# Fitting a Minibinder to a Kinase's Helical Surface

How does a small protein cover a surface that is partly greasy and partly charged? Nonpolar side chains favor burial, while charged groups give up their water reluctantly unless a partner is waiting. A largely helical site on a serine/threonine-protein kinase from Pseudomonas viridiflava poses this problem to our 74-residue minibinder.

Target sequence: RLLGGGGMGVVYQARDLLHELMGEPDPCIAIKVLNDDLATARDADALLYTEFALTRHLHHPHIVRSFAFAVDDECSRAFMTLELMRGVRLDRVLNENPGGLPWAQAREIATALLGALTYVHQKGVLHGDVKPENIMLTERGLRLFDFGLGQPVDGVLTGLPQLNRQHLQPWTPRYAAPEVRDGGPLTTQADVYAVARVLYEMAAGRKALTDVS

Starting binder: MKEMSDEALKQLDVFFKRVMESGDEEDKELAIFAMTFFLKAYKGNKEVYEKLLKLAEENFSKELLKEVEKRLKQ

Predicted structure:
Amino acid sequence: RLLGGGGMGVVYQARDLLHELMGEPDPCIAIKVLNDDLATARDADALLYTEFALTRHLHHPHIVRSFAFAVDDECSRAFMTLELMRGVRLDRVLNENPGGLPWAQAREIATALLGALTYVHQKGVLHGDVKPENIMLTERGLRLFDFGLGQPVDGVLTGLPQLNRQHLQPWTPRYAAPEVRDGGPLTTQADVYAVARVLYEMAAGRKALTDVS
Amino acid sequence: MKEMSDEALKQLDVFFKRVMESGDEEDKELAIFAMTFFLKAYKGNKEVYEKLLKLAEENFSKELLKEVEKRLKQ
Repeated sequence: RLLGGGGMGVVYQARDLLHELMGEPDPCIAIKVLNDDLATARDADALLYTEFALTRHLHHPHIVRSFAFAVDDECSRAFMTLELMRGVRLDRVLNENPGGLPWAQAREIATALLGALTYVHQKGVLHGDVKPENIMLTERGLRLFDFGLGQPVDGVLTGLPQLNRQHLQPWTPRYAAPEVRDGGPLTTQADVYAVARVLYEMAAGRKALTDVS
Repeated sequence: MKEMSDEALKQLDVFFKRVMESGDEEDKELAIFAMTFFLKAYKGNKEVYEKLLKLAEENFSKELLKEVEKRLKQ
């Protein structure tokens, strides 16, 4: 049932009975809930809802599909449902290839990642946390996921809760652009900076990143 | 002072040198796509943009540079 945990959330595997009744070949789905620490703050539901709102309109072969947002009646916990991804995260692949990936693999990942980010930005969405841990390599292709630190470009989406992101560490040090580290706003350039670091790691390995611990 | 452009540009140079090694069509297309992607993202930052152009000139043939220029106008 538990598939893994991240900085702000936990993911479970579940069975979608409606998909099963309609004859879907793979009826399983993922369910994301926030960590206990975040779930006790009023911003926790807003963070998860924001992730859902950003992703519900994204339909791309290299972006995780999001299905629904709901509150569980018994525990009063917000959750979202999304595509179950079966594969391996890019960070684990990079750890197994400390001098860089075989080039054919790196080329395919780079092409998919650039295409995914081009699409996301074209839709007016900022990912906010591009890194190998948020890239899944599946048999059907790459999936960029975990828009939990994402934001809309101003004026693209309305009705989203206002969040004070200063109380979160909204970035991962190895991939965060300097202006974001200095407290500046998230921009497409911040996502693009993170992509550049991922491309480098695939080509040369992780030994060149000095703040890796 | 940690300028993103200097460190990231050195890392991108490594990537682009790797992508240009084979000369096959799939790598050329990735090179054009990736360079266009970065140039578009930094269009409003003259310093980084000019450094990206220099990186492209160091790594790409004249034919690839013309293709990047064409994509930037779209």

All structures and binding effects here are model predictions, not experimental findings.

The target offers aromatic rings at Trp103, Tyr193 and Tyr200, aliphatic surface at Leu114, Val192 and Leu199, and positive charges at Arg107 and Arg197. Two binder helices lie against it. We compare each variant with its parent, the best design so far.

## Along the two helices

Problem: Is the Ala41→Leu variant predicted to bind the target worse?

Solution: Yes, far worse. In the parent, Ala41 on helix 2 rests against target Val192, and its backbone hydrogen-bonds to target Gln189. The leucine variant has no reliable modelled placement, which suggests that the helix passes too close here for a larger side chain.

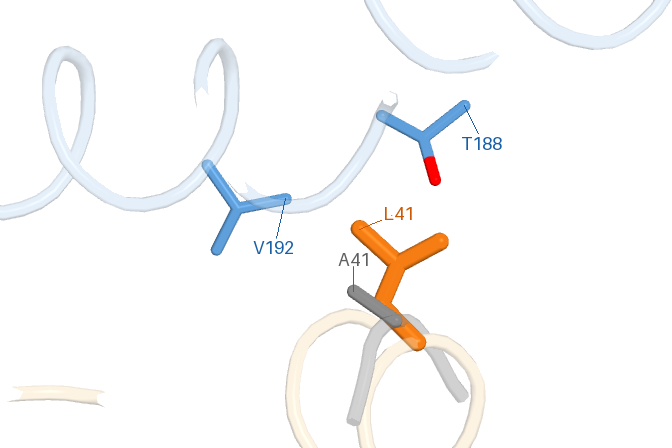
Ala41→Leu beside target Thr188 and Val192, with the old side chain gray, the new one orange and target residues blue. In every panel, a dashed line is a polar contact in that particular model; a bond that most other predictions lack is treated as absent in the text.

Problem: Does Leu30→Ala leave the target bound more firmly in the model?

Solution: No, less firmly. Leu30 on helix 2 spans target Trp103, Arg107 and Ala110, whereas alanine reaches only Arg107. Binder Arg18 gains hydrogen bonds to the backbone of target Leu101 and Ala203, but these apparently cannot repay the lost nonpolar contact.

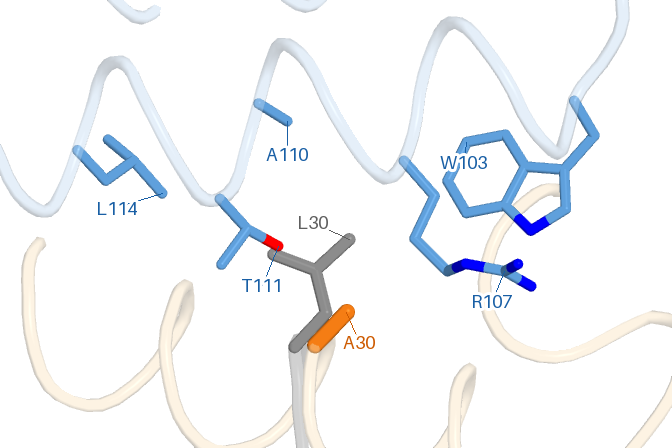
Leu30→Ala with target Trp103, Arg107 and Ala110.

Problem: Should we prioritize Glu26→Leu when choosing binders to make?

Solution: No, predicted binding falls steeply. Binder Glu26 lies along target Arg107 and forms a salt bridge with it. Leucine brings no charge to pair with the arginine, which may be why no dependable complex emerges.

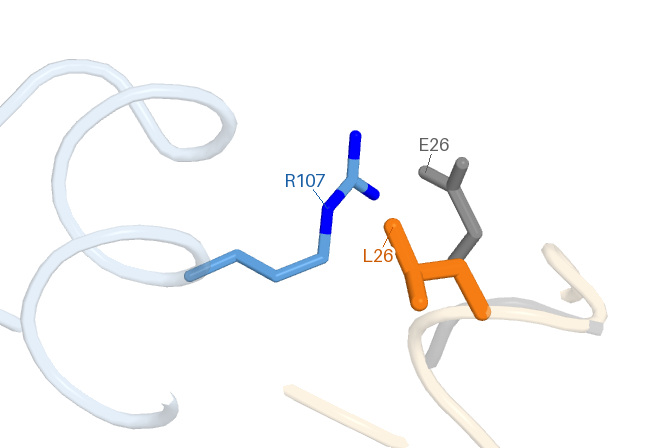
Glu26→Leu near target Arg107, with the variant laid onto the parent's pose.

Problem: Which better describes the Phe15→Leu variant, a stronger predicted binder or a weaker one?

Solution: A much weaker one. From helix 1, the Phe15 ring nestles among target Trp103, Ala110 and Leu199. With leucine, the binder's position becomes uncertain. Both residues are hydrophobic, so the ring's reach and flat face probably matter.

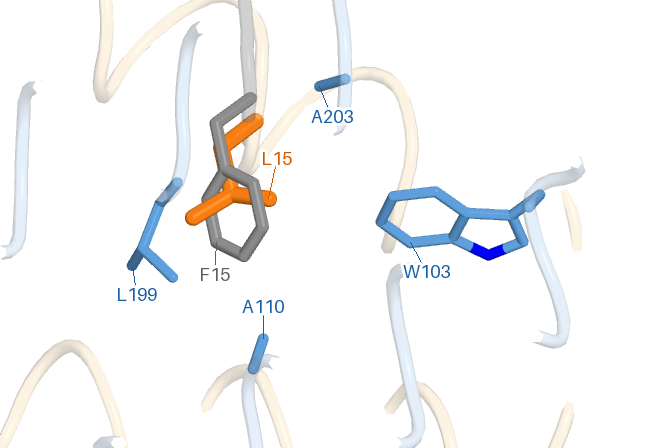
Phe15→Leu among target Trp103, Ala110, Leu199 and Ala203.

Problem: Should we expect the Phe37→Val variant to bind worse?

Solution: No, it is predicted to bind better, and it becomes the parent. Phe37 on helix 2 meets target Leu114, Leu117 and Val192; valine keeps Leu114 and Val192. Binder Gln11 also stops packing against target Arg197. Lost contacts do not explain a gain, though a compact side chain may let the helix sit more comfortably.

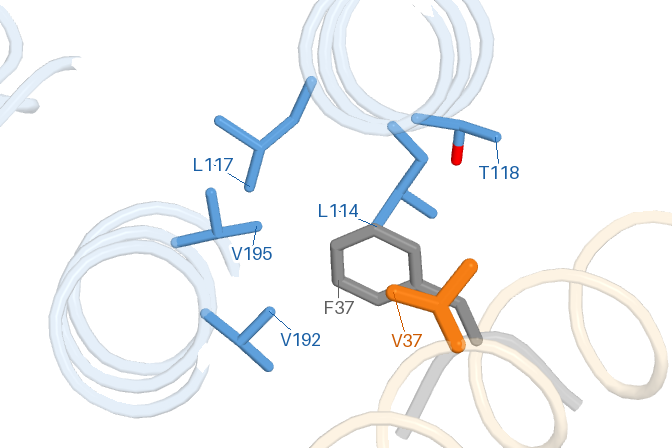
Phe37→Val with target Leu114, Leu117 and Val192.

Problem: What about Glu26→Gly: is the modelled hold firmer than the new parent's?

Solution: No, far less firm. Glycine scarcely reaches target Arg107, giving up both the packing and the salt bridge. It can also loosen a helix, but since leucine fares badly here too, the missing carboxylate is the likelier common cause.

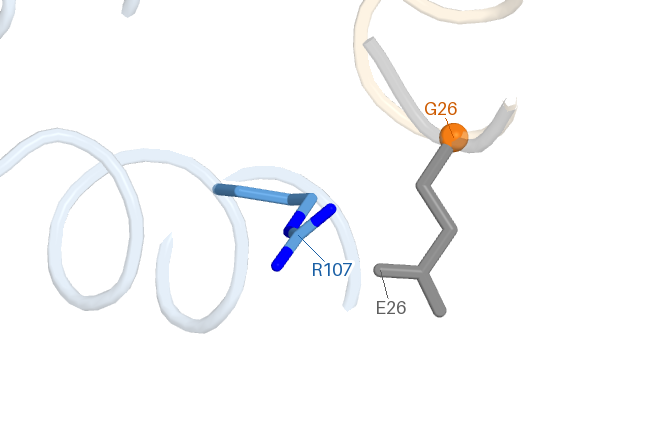
Glu26→Gly near target Arg107, with the parent laid onto the variant's pose.

Problem: Does Tyr42→Ile deserve priority for synthesis?

Solution: No, computed binding drops sharply. In this parent, Tyr42 leans on target Gln189 and hydrogen-bonds to its backbone. Isoleucine keeps the contact but has no hydroxyl to make that bond. Elsewhere, binder Gln11 trades its hydrogen bond to target Arg197 for packing, binder Glu3 leaves target Glu179, and binder Phe15 picks up target Ala110. Tyrosine may therefore help set the whole binder's position.

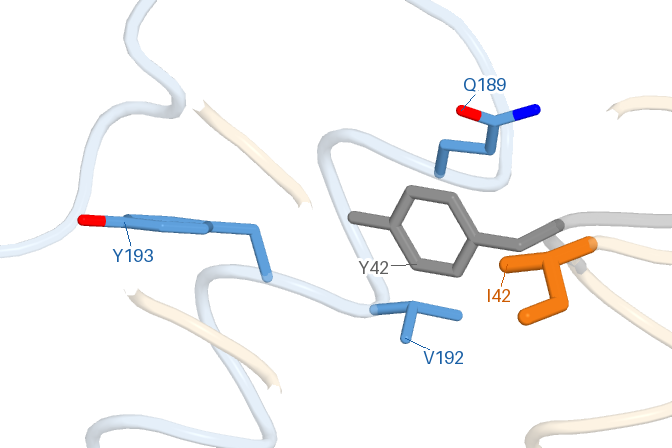
Tyr42→Ile beside target Gln189, Val192 and Tyr193.

Problem: Is the Ala34→Phe variant modelled as a stronger binder or a weaker one?

Solution: A far weaker one. Binder Ala34 only grazes target Leu114, yet putting a ring there leaves no trustworthy bound arrangement. Crowding is a plausible reason, since light contact need not mean spare room.

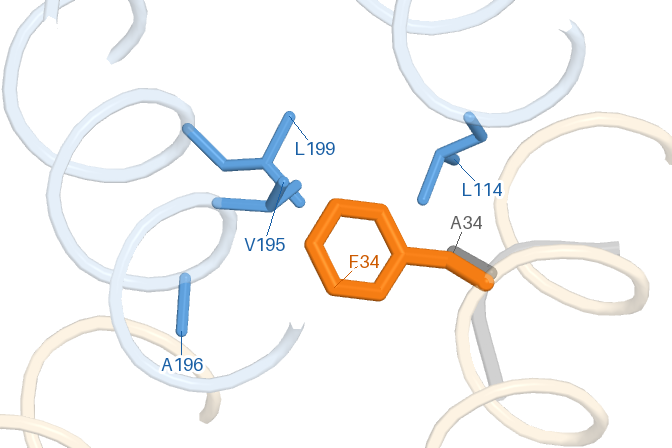
Ala34→Phe near target Leu114, Val195, Ala196 and Leu199, with the variant laid onto the parent's pose.

Problem: Is the Leu30→Gln variant going to bind worse in the model?

Solution: Yes, much worse. The parent's leucine covers target Trp103, Arg107 and Ala110, while the glutamine variant cannot be placed with confidence. Recall alanine here: both substitutions remove nonpolar surface, and glutamine may add the cost of burying a polar amide.

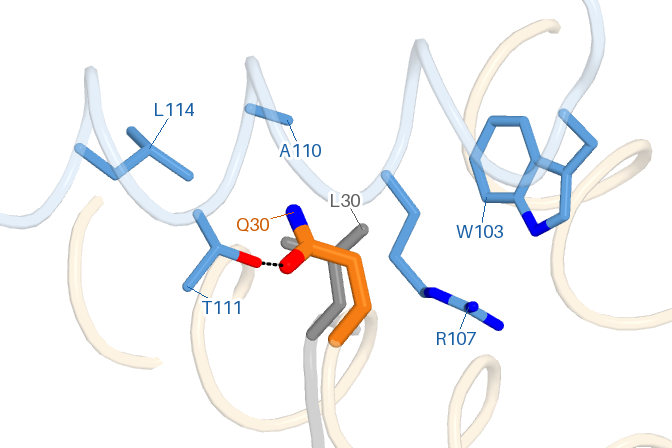
Leu30→Gln with target Trp103, Arg107 and Ala110.

## The amino terminus

Problem: Would you expect Met1→Ser to leave the target bound more firmly?

Solution: The prediction is yes, more firmly, so Ser1 joins Val37 in the parent. Neither methionine nor serine makes lasting contact with the target from this loop, and the contacts leave the improvement unexplained.

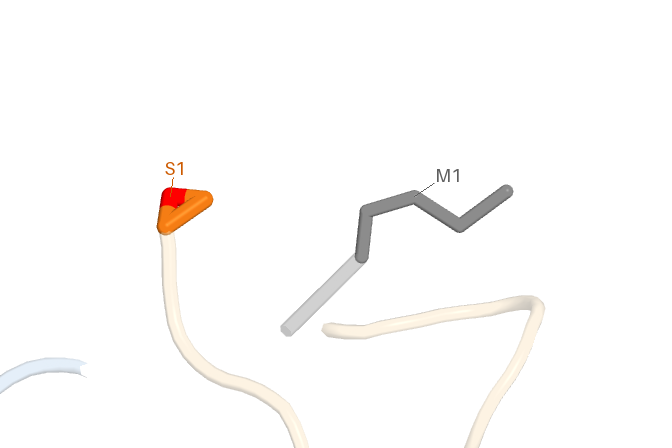
Met1→Ser, with the parent laid onto the variant's pose and no target residue near enough to draw.

## Around target Ala196 and Trp103

Problem: Should Phe38→His move up our list of binders to make?

Solution: There is no particular reason; predicted binding is about unchanged, and the parent keeps Phe38. That ring touches target Val192, Ala196 and Leu199, and histidine retains all but Leu199. A smaller, more polar ring seems adequate here.

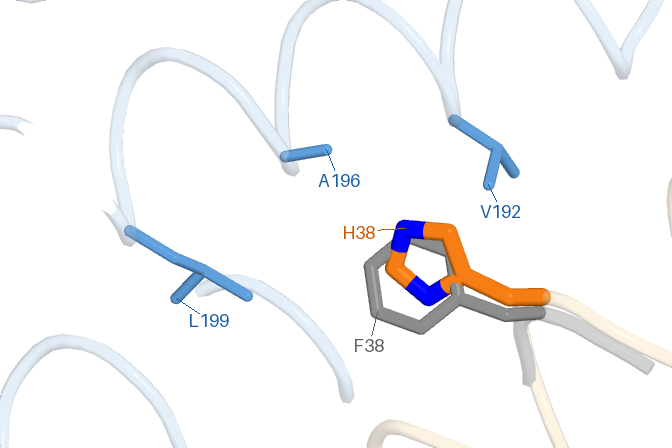
Phe38→His against target Val192, Ala196 and Leu199.

Problem: Does Asp27→Glu give a stronger predicted binder or a weaker one?

Solution: A much weaker one. Binder Asp27 touches and hydrogen-bonds to target Trp103 while forming a salt bridge with target Arg107. Glutamate preserves the charge, yet yields no convincing complex. Its extra methylene probably moves the carboxylate away from the spot where it can serve both partners.

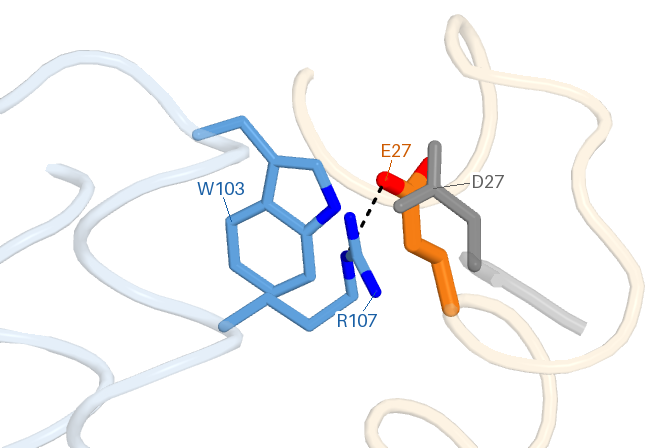
Asp27→Glu beside target Trp103 and Arg107.

Problem: Is the Gln11→Asp variant computed to bind worse?

Solution: No, about equally, and the parent stands. On helix 1, a hydrogen bond to target Arg197 becomes a salt bridge, while contact with target Tyr200 persists. The cost of stripping water from the charges may offset their attraction.

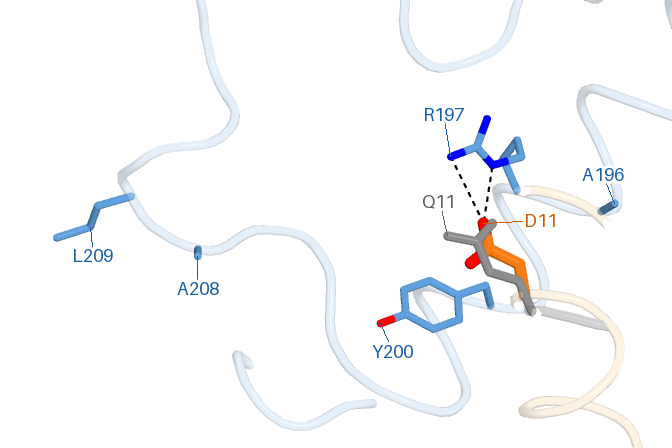
Gln11→Asp with target Arg197 and Tyr200.

Problem: Does Val19→Lys tighten the predicted grip on the target?

Solution: No, it loosens it greatly. Binder Val19 sits against target Trp103, and with lysine the model finds no reliable way to seat the binder. A long, charged chain is presumably a poor replacement for a compact nonpolar one beside this ring.

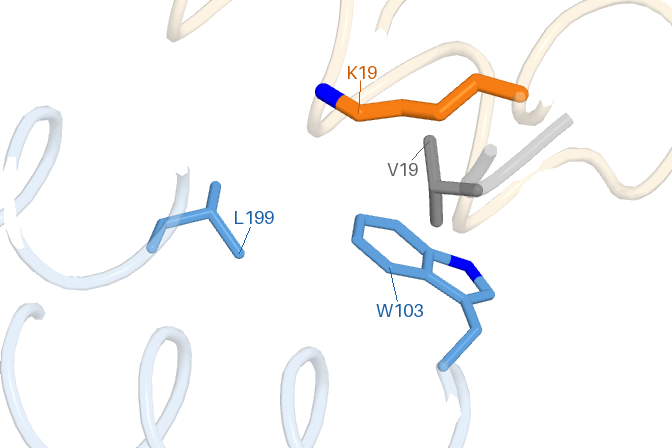
Val19→Lys near target Trp103 and Leu199.

Problem: Is Arg18→Glu worth prioritizing?

Solution: No, predicted binding falls. Either residue contacts target Trp103, and the variant even gains a salt bridge between binder Asp24 and target Arg107, so the contacts alone do not explain the decline. Perhaps tryptophan's electron-rich ring prefers a positive neighbor.

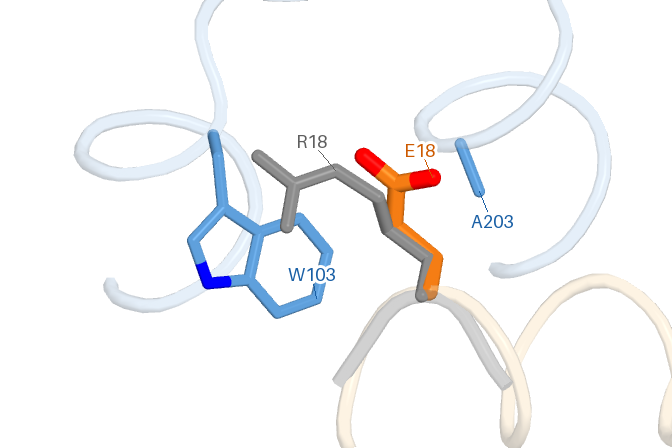
Arg18→Glu beside target Trp103 and Ala203.

## The flanks near target Leu114, Tyr200 and Glu179

Problem: Which describes the Phe33→Met variant in the model, a stronger binder or a weaker one?

Solution: Neither; it is roughly equivalent, and Phe33 stays. The binder's ring lies over target Leu114 and Gly115, whereas methionine meets target Thr111 and Leu114. Either hydrophobic shape appears sufficient to cover Leu114.

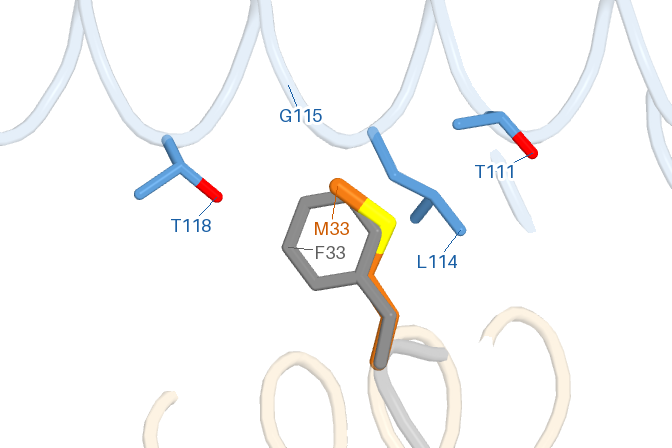
Phe33→Met with target Thr111, Leu114, Gly115 and Thr118.

Problem: Is the Gln11→Phe variant expected to bind worse?

Solution: No, about equally, so it is not carried forward. The hydrogen bond to target Arg197 disappears, but the ring settles against target Ala196, Arg197 and Tyr200. Binder Met4 also gains contact with target Pro178, and binder Phe15 with target Ala110. Together with aspartate, this suggests a position where polar pairing and nonpolar packing are interchangeable.

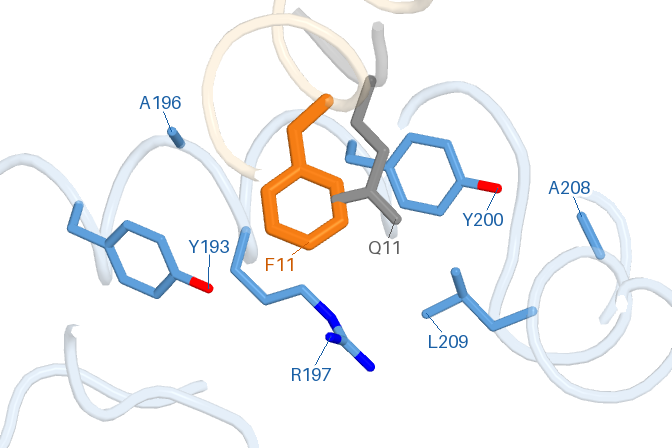
Gln11→Phe with target Ala196, Arg197 and Tyr200.

Problem: Does Glu3→Gly leave the target more firmly bound in the model?

Solution: No, about as firmly, and the parent is retained. Binder Glu3 merely brushes target Pro178, Glu179 and Tyr193, while glycine hydrogen-bonds to Glu179 through its backbone. Neither arrangement seems to contribute much from this loop.

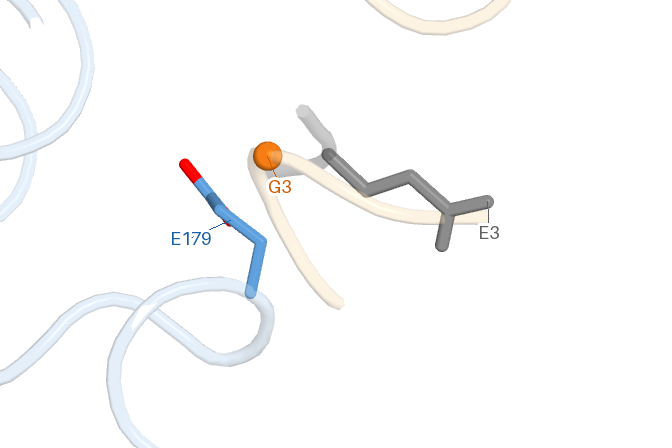
Glu3→Gly near target Glu179.

## The whole interface

The best design carries Met1→Ser + Phe37→Val. It is predicted to bind far better than the starting binder, and its interface is modelled with confidence.

Final sequence: SKEMSDEALKQLDVFFKRVMESGDEEDKELAIFAMTVFLKAYKGNKEVYEKLLKLAEENFSKELLKEVEKRLKQ

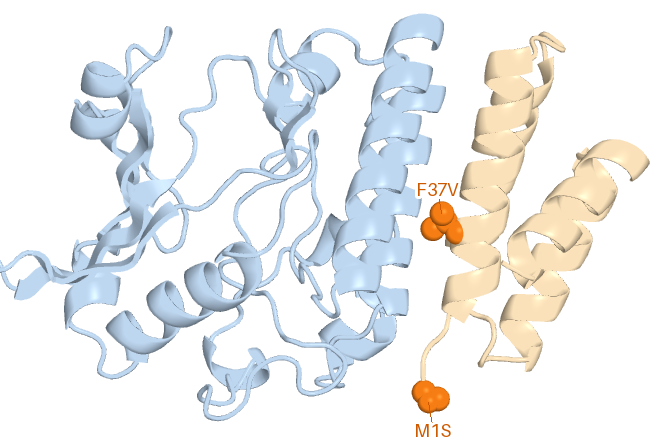
The final complex, with the target pale blue, the binder pale orange and the substituted side chains, Ser1 and Val37, as orange spheres.

So what does this target want? Around target Trp103 and Arg107, the predictions favor a precise set of binder residues: an aromatic ring at Phe15, nonpolar side chains at Val19 and Leu30, a carboxylate at Glu26 and a short one at Asp27. They also prefer arginine to glutamate at binder position 18.

Farther along helix 2, they favor small residues at Ala34 and Ala41, valine over phenylalanine at 37, and Tyr42 reaching the backbone of target Gln189. Serine is preferred to methionine at binder position 1, for no evident interfacial reason. Binder positions 3, 11, 33 and 38 tolerate the alternatives tried.

What the predictions disfavor is adding bulk at those two alanines, putting polar side chains at 19 or 30, shrinking Phe15 or Leu30, and removing or displacing the groups that pair with target Arg107 and Gln189.